# Antibody Fv replacements against a Spo0A C-terminal domain protein

The target was the sporulation initiation factor Spo0A C-terminal domain-containing protein from Lachnospiraceae.

Target sequence: MKRTDKLLQNARFSKRYQGYHYLLLCVELASEDESRLCSLIKQIYLPIADQYQITYQDIERNIRTARDYAWQNGGKEFIEKISGGKFYEPPAVGELIEILAEYLNEDN

Starting Fv, numbered sequentially along each chain: VH: EVQLVQSGAEVKKPGSSVKVSCKASGGKFIFYFISWVRQAPGQGLEWMGVIDITFDTTNYAQKFQGRVTITADESTSTAYMELSSLRSEDTAVYYCARKDLTPTAGERAIYWGQGTLVTVSS VL: NFMLTQPHSVSESPGKTVTISCTRSSGSIGSYSVQWYQQRPGSAPTTVIYDNSNRASGVPDRFSGSIDSSSNSASLTISGLKTEDEADYYCQSYASNILYGVFGGGTKLTVL

Here is the predicted structure of the unmutated complex.
Amino acid sequence: MKRTDKLLQNARFSKRYQGYHYLLLCVELASEDESRLCSLIKQIYLPIADQYQITYQDIERNIRTARDYAWQNGGKEFIEKISGGKFYEPPAVGELIEILAEYLNEDN
Amino acid sequence: EVQLVQSGAEVKKPGSSVKVSCKASGGKFIFYFISWVRQAPGQGLEWMGVIDITFDTTNYAQKFQGRVTITADESTSTAYMELSSLRSEDTAVYYCARKDLTPTAGERAIYWGQGTLVTVSS
Amino acid sequence: NFMLTQPHSVSESPGKTVTISCTRSSGSIGSYSVQWYQQRPGSAPTTVIYDNSNRASGVPDRFSGSIDSSSNSASLTISGLKTEDEADYYCQSYASNILYGVFGGGTKLTVL
Repeated sequence: MKRTDKLLQNARFSKRYQGYHYLLLCVELASEDESRLCSLIKQIYLPIADQYQITYQDIERNIRTARDYAWQNGGKEFIEKISGGKFYEPPAVGELIEILAEYLNEDN
Repeated sequence: EVQLVQSGAEVKKPGSSVKVSCKASGGKFIFYFISWVRQAPGQGLEWMGVIDITFDTTNYAQKFQGRVTITADESTSTAYMELSSLRSEDTAVYYCARKDLTPTAGERAIYWGQGTLVTVSS
Repeated sequence: NFMLTQPHSVSESPGKTVTISCTRSSGSIGSYSVQWYQQRPGSAPTTVIYDNSNRASGVPDRFSGSIDSSSNSASLTISGLKTEDEADYYCQSYASNILYGVFGGGTKLTVL
């Protein structure tokens, strides 16, 4: 968890958003088993949504809000750096999870 | 395999405090809520409170508000429940419980610790 | 802020079917998941049913859970009753989020 927490802070995510913590859990689940990304709703969103007794749409919406704040506050440069790509719009939440989880799973 | 192992039985005087530990193994500690539930002799189950380890937030039943404190230590995968200002009616078995979040297990059943008897007597 | 009401006791003969009810006093039974726990004397509770209808690992398929919106209740049904099913059974659900749990009063099942 400490590595993931530092990663999200480097990407300019703020703990003031509930989406920060949902994203942290999504990234941890994906980094533990990358095949979960093949069934994002079933394998990642639904377990978290059930834990918090909300819908998976609420999980994604909260993450989008946290992402949009981070993007506006300098997160774009960090995400482009670690992904090796350029983005004209913030990445979709599933793509964001994948980028962050792949970064955590690199041999360092 | 998920296991919750609680600290041993305790005998306490009225007015004192007790702190019960609950060590989790099998799986990632951050994926779960840890709830505390007690059962007085011959009575039903009574929910006391919960800690959300990821959000680092707690919620307590109103009956226990101000007397109960639930904490967790991620580095040891251990949750704690402390109940202060003990009375004889606080004599009960205290359980911790957690819900398994991992979808690869195919189930998200709630798992229970073995229980800790706390006896409050003068 | 709600109650879950269970019958105090139920009894039935081996091989028969019993249903234990759990009625929610306010809010919809379908809005939050319902769990069922089994507790034998001197033992910790164990989960029988989670998320309304899913059996916990190792629970025989003769145990089933359901919800009924019209009566605002959950039910635990045990078919083919065995003497080892004799226990206390508790339902549990949530108020507005997972951070506020509520237990039913418990039902003593006797197998005669």

All structures and binding effects here were computed rather than measured, and could be mistaken.

## 1. Heavy Phe31

With aspartate in place of heavy Phe31, the binder was predicted to bind far less avidly than the starting design. The phenylalanine had rested against target Leu25, Glu28 and Leu29, while the mutant could not be placed reliably. A carboxylate probably suited neither the two leucines nor the acid beside them.

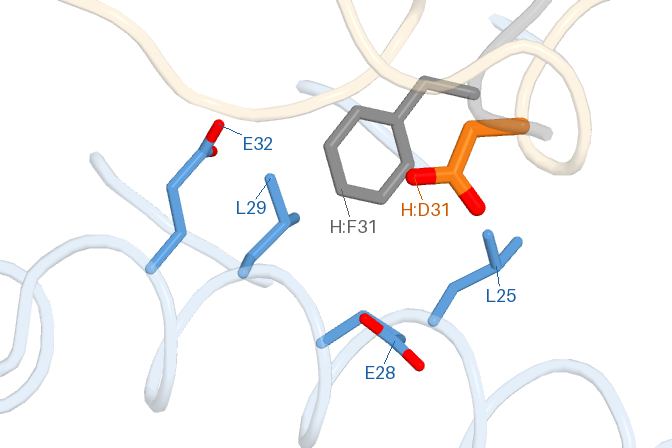
Aspartate (orange) in place of heavy Phe31 (gray), overlaid on the earlier pose, with target Leu25, Glu28, Leu29 and Glu32 (blue). Here and below, any dashes link polar atoms that lie close in one sampled model; the discussion ignores those that don't recur across predictions.

## 2. Heavy Leu101

When proline stood in place of heavy Leu101, predicted recognition deteriorated. The leucine had nestled against target Pro47, Ile48 and Gln51, and no trustworthy pose emerged without it. Proline may have shortened that nonpolar reach while also constraining CDR-H3.

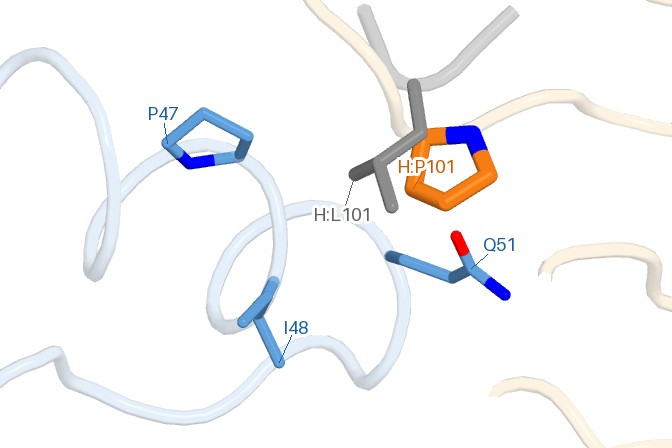
Proline in place of heavy Leu101, with target Pro47, Ile48 and Gln51.

## 3. Heavy Leu101

Next came serine in place of heavy Leu101, which worsened modelled binding. The pose was again uncertain. Since serine lacks proline's backbone restriction, the simplest shared explanation was lost hydrophobic contact with target Pro47 and Ile48.

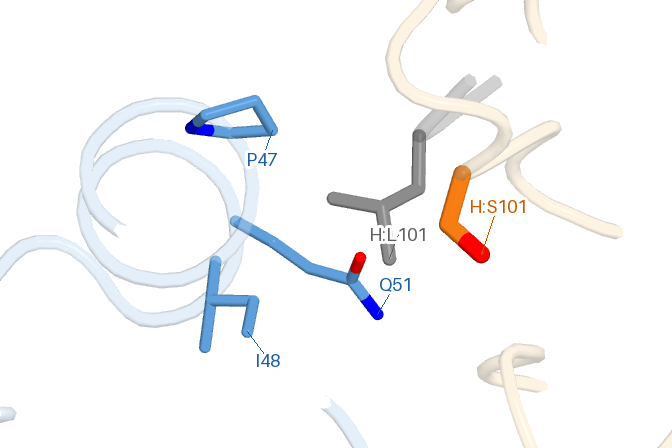
Serine in place of heavy Leu101, with target Pro47, Ile48 and Gln51.

## 4. Heavy Ile30, heavy Leu101 and light Asn97

This mutant put tyrosine in place of heavy Ile30, phenylalanine in place of heavy Leu101 and valine in place of light Asn97. The computed verdict: destabilizing for binding. Ile30 had touched target Met1 and Glu28, Leu101 had covered the patch around target Ile48, and Asn97 had lacked a steady partner. With three replacements and no dependable pose, none could be singled out.

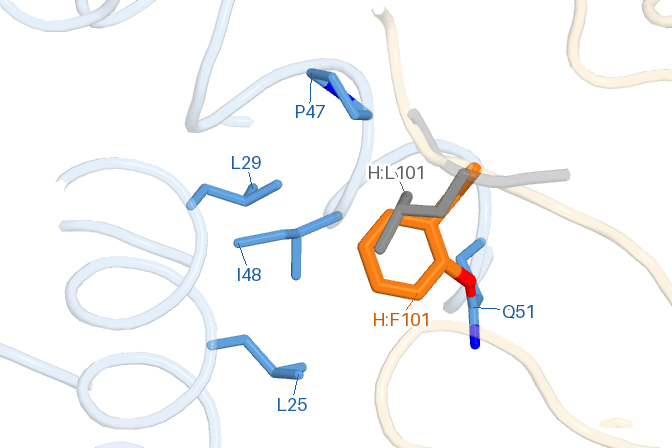
Phenylalanine in place of heavy Leu101, with target Leu25, Leu29, Pro47, Ile48 and Gln51.

## 5. Heavy Phe33

With tyrosine in place of heavy Phe33, the binder was expected to bind less avidly. The original ring had lain against target Gln51 and Tyr52. The added hydroxyl may have been hard to accommodate, though the mutant's geometry was too uncertain to tell.

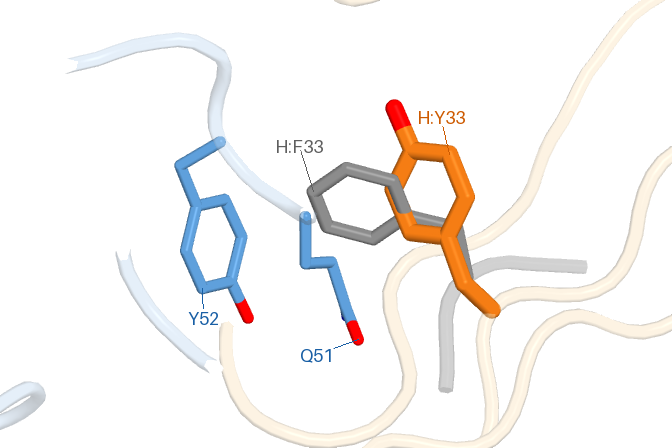
Tyrosine in place of heavy Phe33, with target Gln51 and Tyr52.

## 6. Heavy Phe33

When asparagine stood in place of heavy Phe33, predicted recognition continued about unaltered. Asparagine only grazed target Gln51 and gave up the contact with target Tyr52. The ring thus seemed dispensable, and a smaller residue easier to tolerate than a larger one. The replacement was not kept.

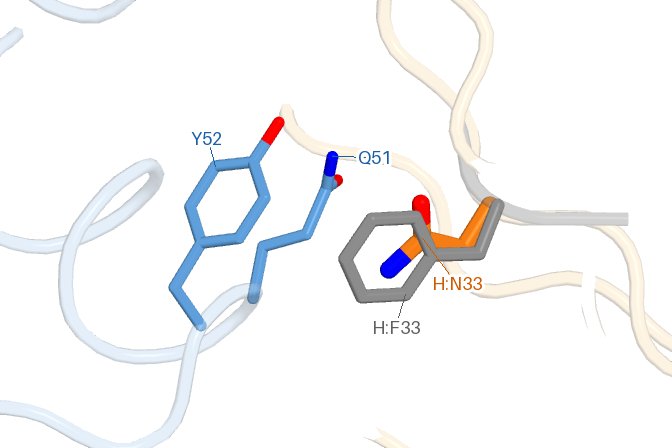
Asparagine in place of heavy Phe33, with target Gln51 and Tyr52.

## 7. Light Tyr32

Next came aspartate in place of light Tyr32, which left modelled binding roughly where it was. The tyrosine had leaned on target Gln53, which aspartate scarcely reached, suggesting that this packing contributed little.

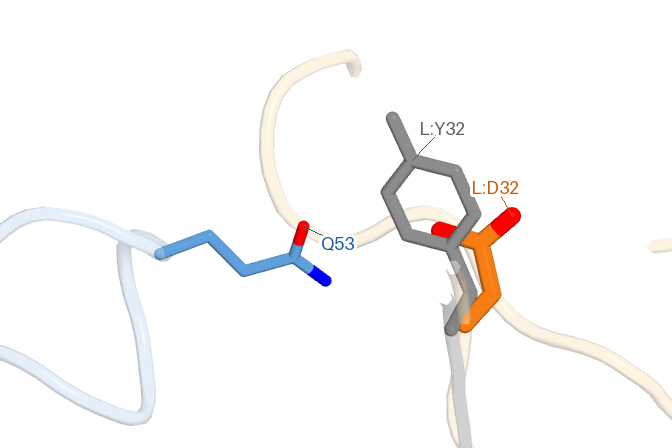
Aspartate in place of light Tyr32, with target Gln53 and the old binder overlaid on the new pose.

## 8. Light Tyr32

This mutant put arginine in place of light Tyr32. The computed verdict: destabilizing for binding. No reliable pose was found. Lost packing against target Gln53 seemed an insufficient reason, since aspartate had been tolerated, so arginine's length or positive charge may have mattered. The starting design remained the current lead.

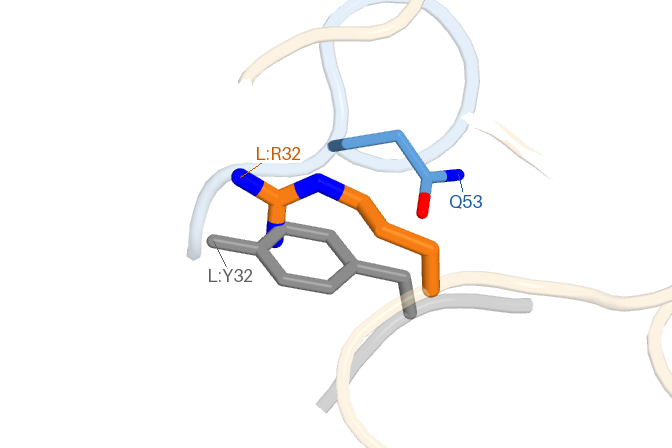
Arginine in place of light Tyr32, with target Gln53.

## 9. Light Asp51

With asparagine in place of light Asp51, the binder was predicted to bind far more avidly. The CDR-L2 aspartate had sat close to target Asp50, setting two negative charges together. The similarly sized but neutral amide hydrogen-bonded to it instead, probably turning repulsion into attraction. Heavy Lys99 also gained packing and a backbone hydrogen bond with target Gln51. This mutant became the current lead.

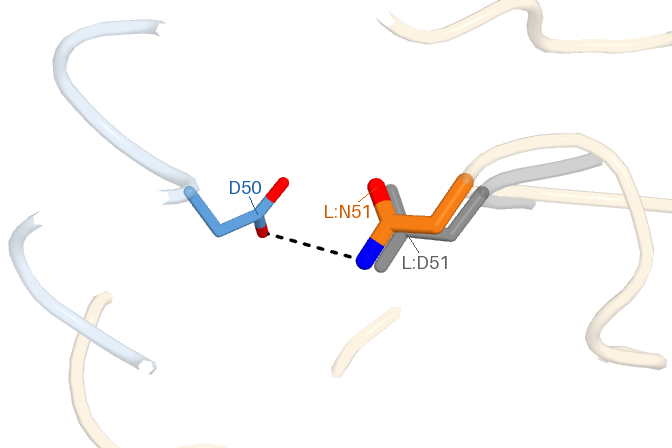
Asparagine in place of light Asp51, with target Asp50.

## 10. Heavy Phe31

When methionine stood in place of heavy Phe31, predicted recognition deteriorated. In the current lead, Phe31 had contacted target Leu25, Glu28 and Leu29 and made a backbone hydrogen bond to target Gln51. Methionine merely brushed target Met1. Heavy Tyr32 picked up target Met1 and Leu25, but heavy Lys99 lost its bond to target Gln51 and light Tyr94 left target Gln53, apparently a poor exchange.

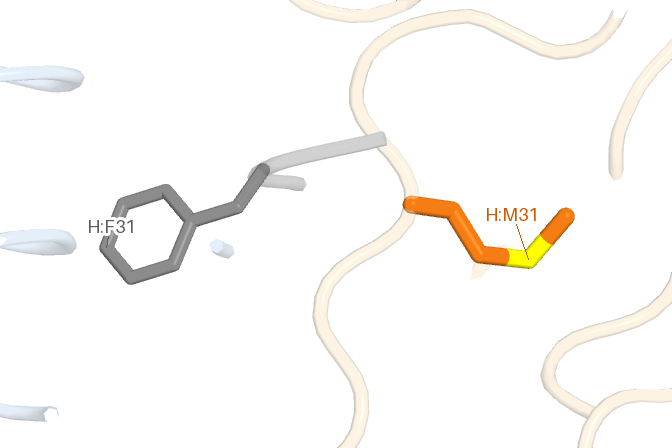
Methionine in place of heavy Phe31, with no target residue near enough to draw.

## 11. Heavy Lys99

Next came glutamine in place of heavy Lys99, which worsened modelled binding. Glutamine kept the contacts with target Gln51 and added a hydrogen bond there, but lost the salt bridge to target Asp50. A positive charge near that acid seemed the more useful feature.

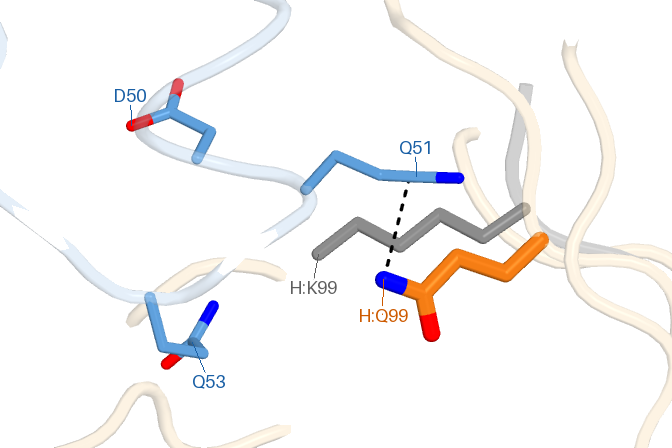
Glutamine in place of heavy Lys99, with target Asp50, Gln51 and Gln53.

## 12. Heavy Phe31

This mutant put glycine in place of heavy Phe31. The computed verdict: stabilizing for binding. The ring's packing dwindled to a faint touch on target Leu25, while heavy Ile30 left target Met1 and gained target Leu29 and Glu32. Glycine may have let CDR-H1 settle differently along the helix, since its own contacts did not explain the gain. It joined light Asn51 in the current lead.

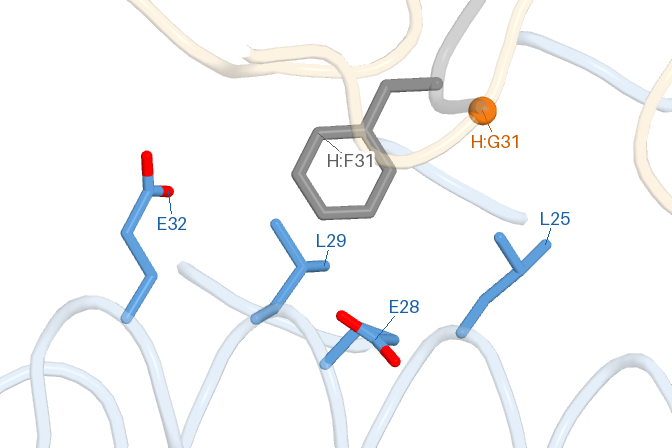
Glycine in place of heavy Phe31, with target Leu25, Glu28, Leu29 and Glu32.

## 13. Light Ser33

With glutamine in place of light Ser33, the binder was expected to bind more avidly. Serine had hydrogen-bonded to target Gln53. Glutamine retained the backbone bond there, packed against that residue and reached the backbone of target Asp50 with a new hydrogen bond. Its longer reach apparently outweighed losses elsewhere, including the salt bridge between heavy Lys99 and target Asp50. The replacement was carried forward.

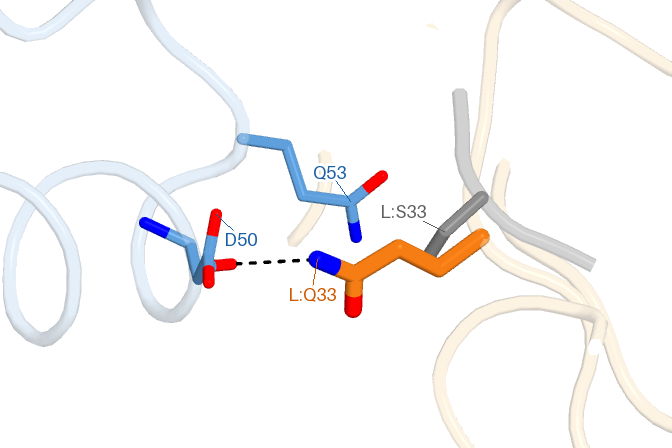
Glutamine in place of light Ser33, with target Asp50 and Gln53.

## 14. Heavy Lys28, heavy Thr102 and light Ile98

When glutamate stood in place of heavy Lys28, leucine in place of heavy Thr102 and tryptophan in place of light Ile98, predicted recognition deteriorated sharply. Where lysine had touched target Glu32, glutamate presented a like charge. Tryptophan lost isoleucine's packing against target Tyr52 and Gln53. Either could have hurt, though neither was tested alone. Leucine traded a glancing contact with target Pro47 for packing against target Leu29, and heavy Arg108 gained a salt bridge to target Asp50, evidently too little to compensate.

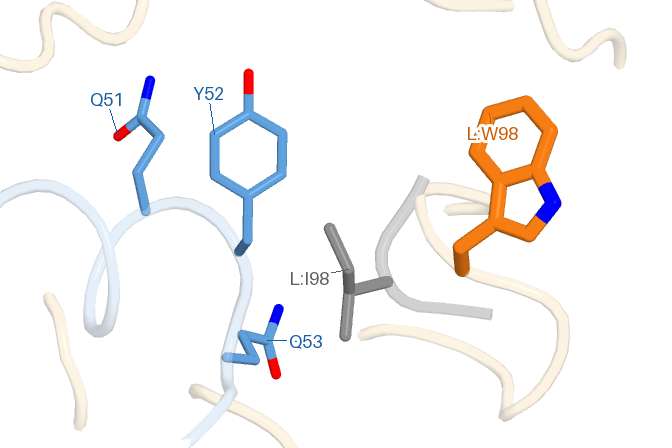
Tryptophan in place of light Ile98, with target Gln51, Tyr52 and Gln53.

## 15. Heavy Ile30, heavy Gly31 and light Ile98

Next came lysine in place of heavy Ile30, tyrosine in place of heavy Gly31 and valine in place of light Ile98, which together improved modelled binding. Lysine formed salt bridges with target Glu28 and Glu32, where isoleucine had only packed. Tyrosine, unlike glycine, covered target Leu25, Leu29 and Glu32, hydrogen-bonded to that glutamate and made a backbone hydrogen bond to target Gln51. Valine preserved the contacts with target Tyr52 and Gln53. The pose also shifted, and no single replacement could take the credit. All three were kept.

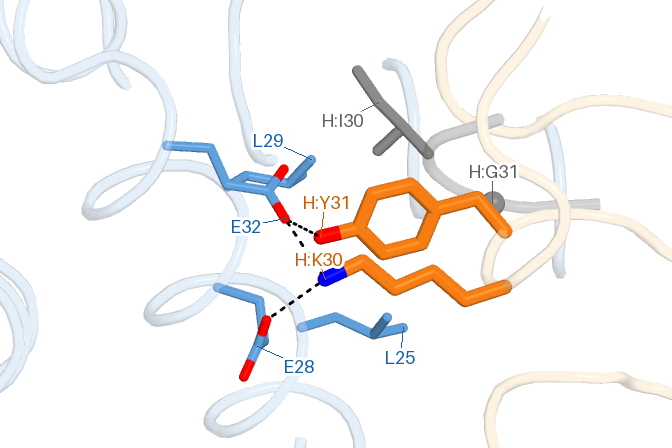
Lysine and tyrosine in place of heavy Ile30 and Gly31, with target Leu25, Glu28, Leu29 and Glu32 and the old binder overlaid on the new pose.

## What the predictions favored

Mutant 15 was the best design overall, predicted to bind far better than the start. It carried heavy Lys30 and Tyr31 with light Gln33, Asn51 and Val98.

Final sequence: VH: EVQLVQSGAEVKKPGSSVKVSCKASGGKFKYYFISWVRQAPGQGLEWMGVIDITFDTTNYAQKFQGRVTITADESTSTAYMELSSLRSEDTAVYYCARKDLTPTAGERAIYWGQGTLVTVSS VL: NFMLTQPHSVSESPGKTVTISCTRSSGSIGSYQVQWYQQRPGSAPTTVIYNNSNRASGVPDRFSGSIDSSSNSASLTISGLKTEDEADYYCQSYASNVLYGVFGGGTKLTVL

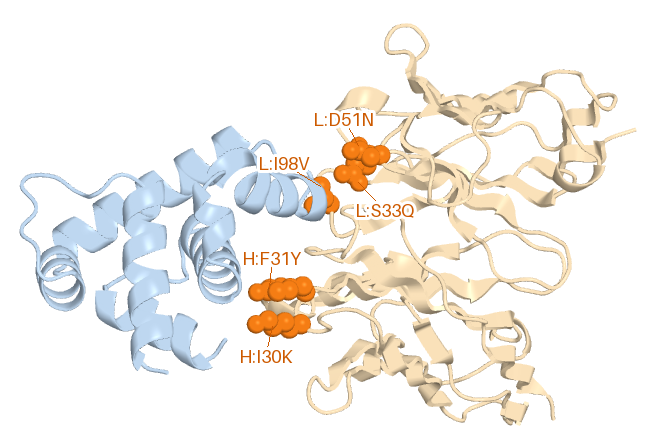
The final complex, with the target pale blue, the binder pale orange and side chains that differ from the start as orange spheres.

The predictions favored complementing two acidic sites on the target. Glu28 and Glu32 were met by lysines at heavy 28 and 30. Target Asp50 suited positive charges at heavy 99 and 108 and neutral amides at light 33 and 51. Removing the acid at light 51 gave the clearest single gain, although the asparagine's hydrogen bond was not among the final contacts.

Nonpolar contact surrounded these charges: heavy Leu101 against target Pro47 and Ile48, and a compact branched residue at light 98 against target Tyr52 and Gln53. Heavy 31, facing target Leu25 and Leu29, followed no simple size rule, since glycine helped alone and tyrosine featured in the best combination. The rings at heavy 33 and light 32 appeared optional in the starting design.

Above all, the predictions argued against acids at light 51, heavy 31 and probably heavy 28. They also disfavored proline or serine at heavy 101, methionine at heavy 31, tyrosine at heavy 33, glutamine at heavy 99, arginine at light 32 and possibly tryptophan at light 98.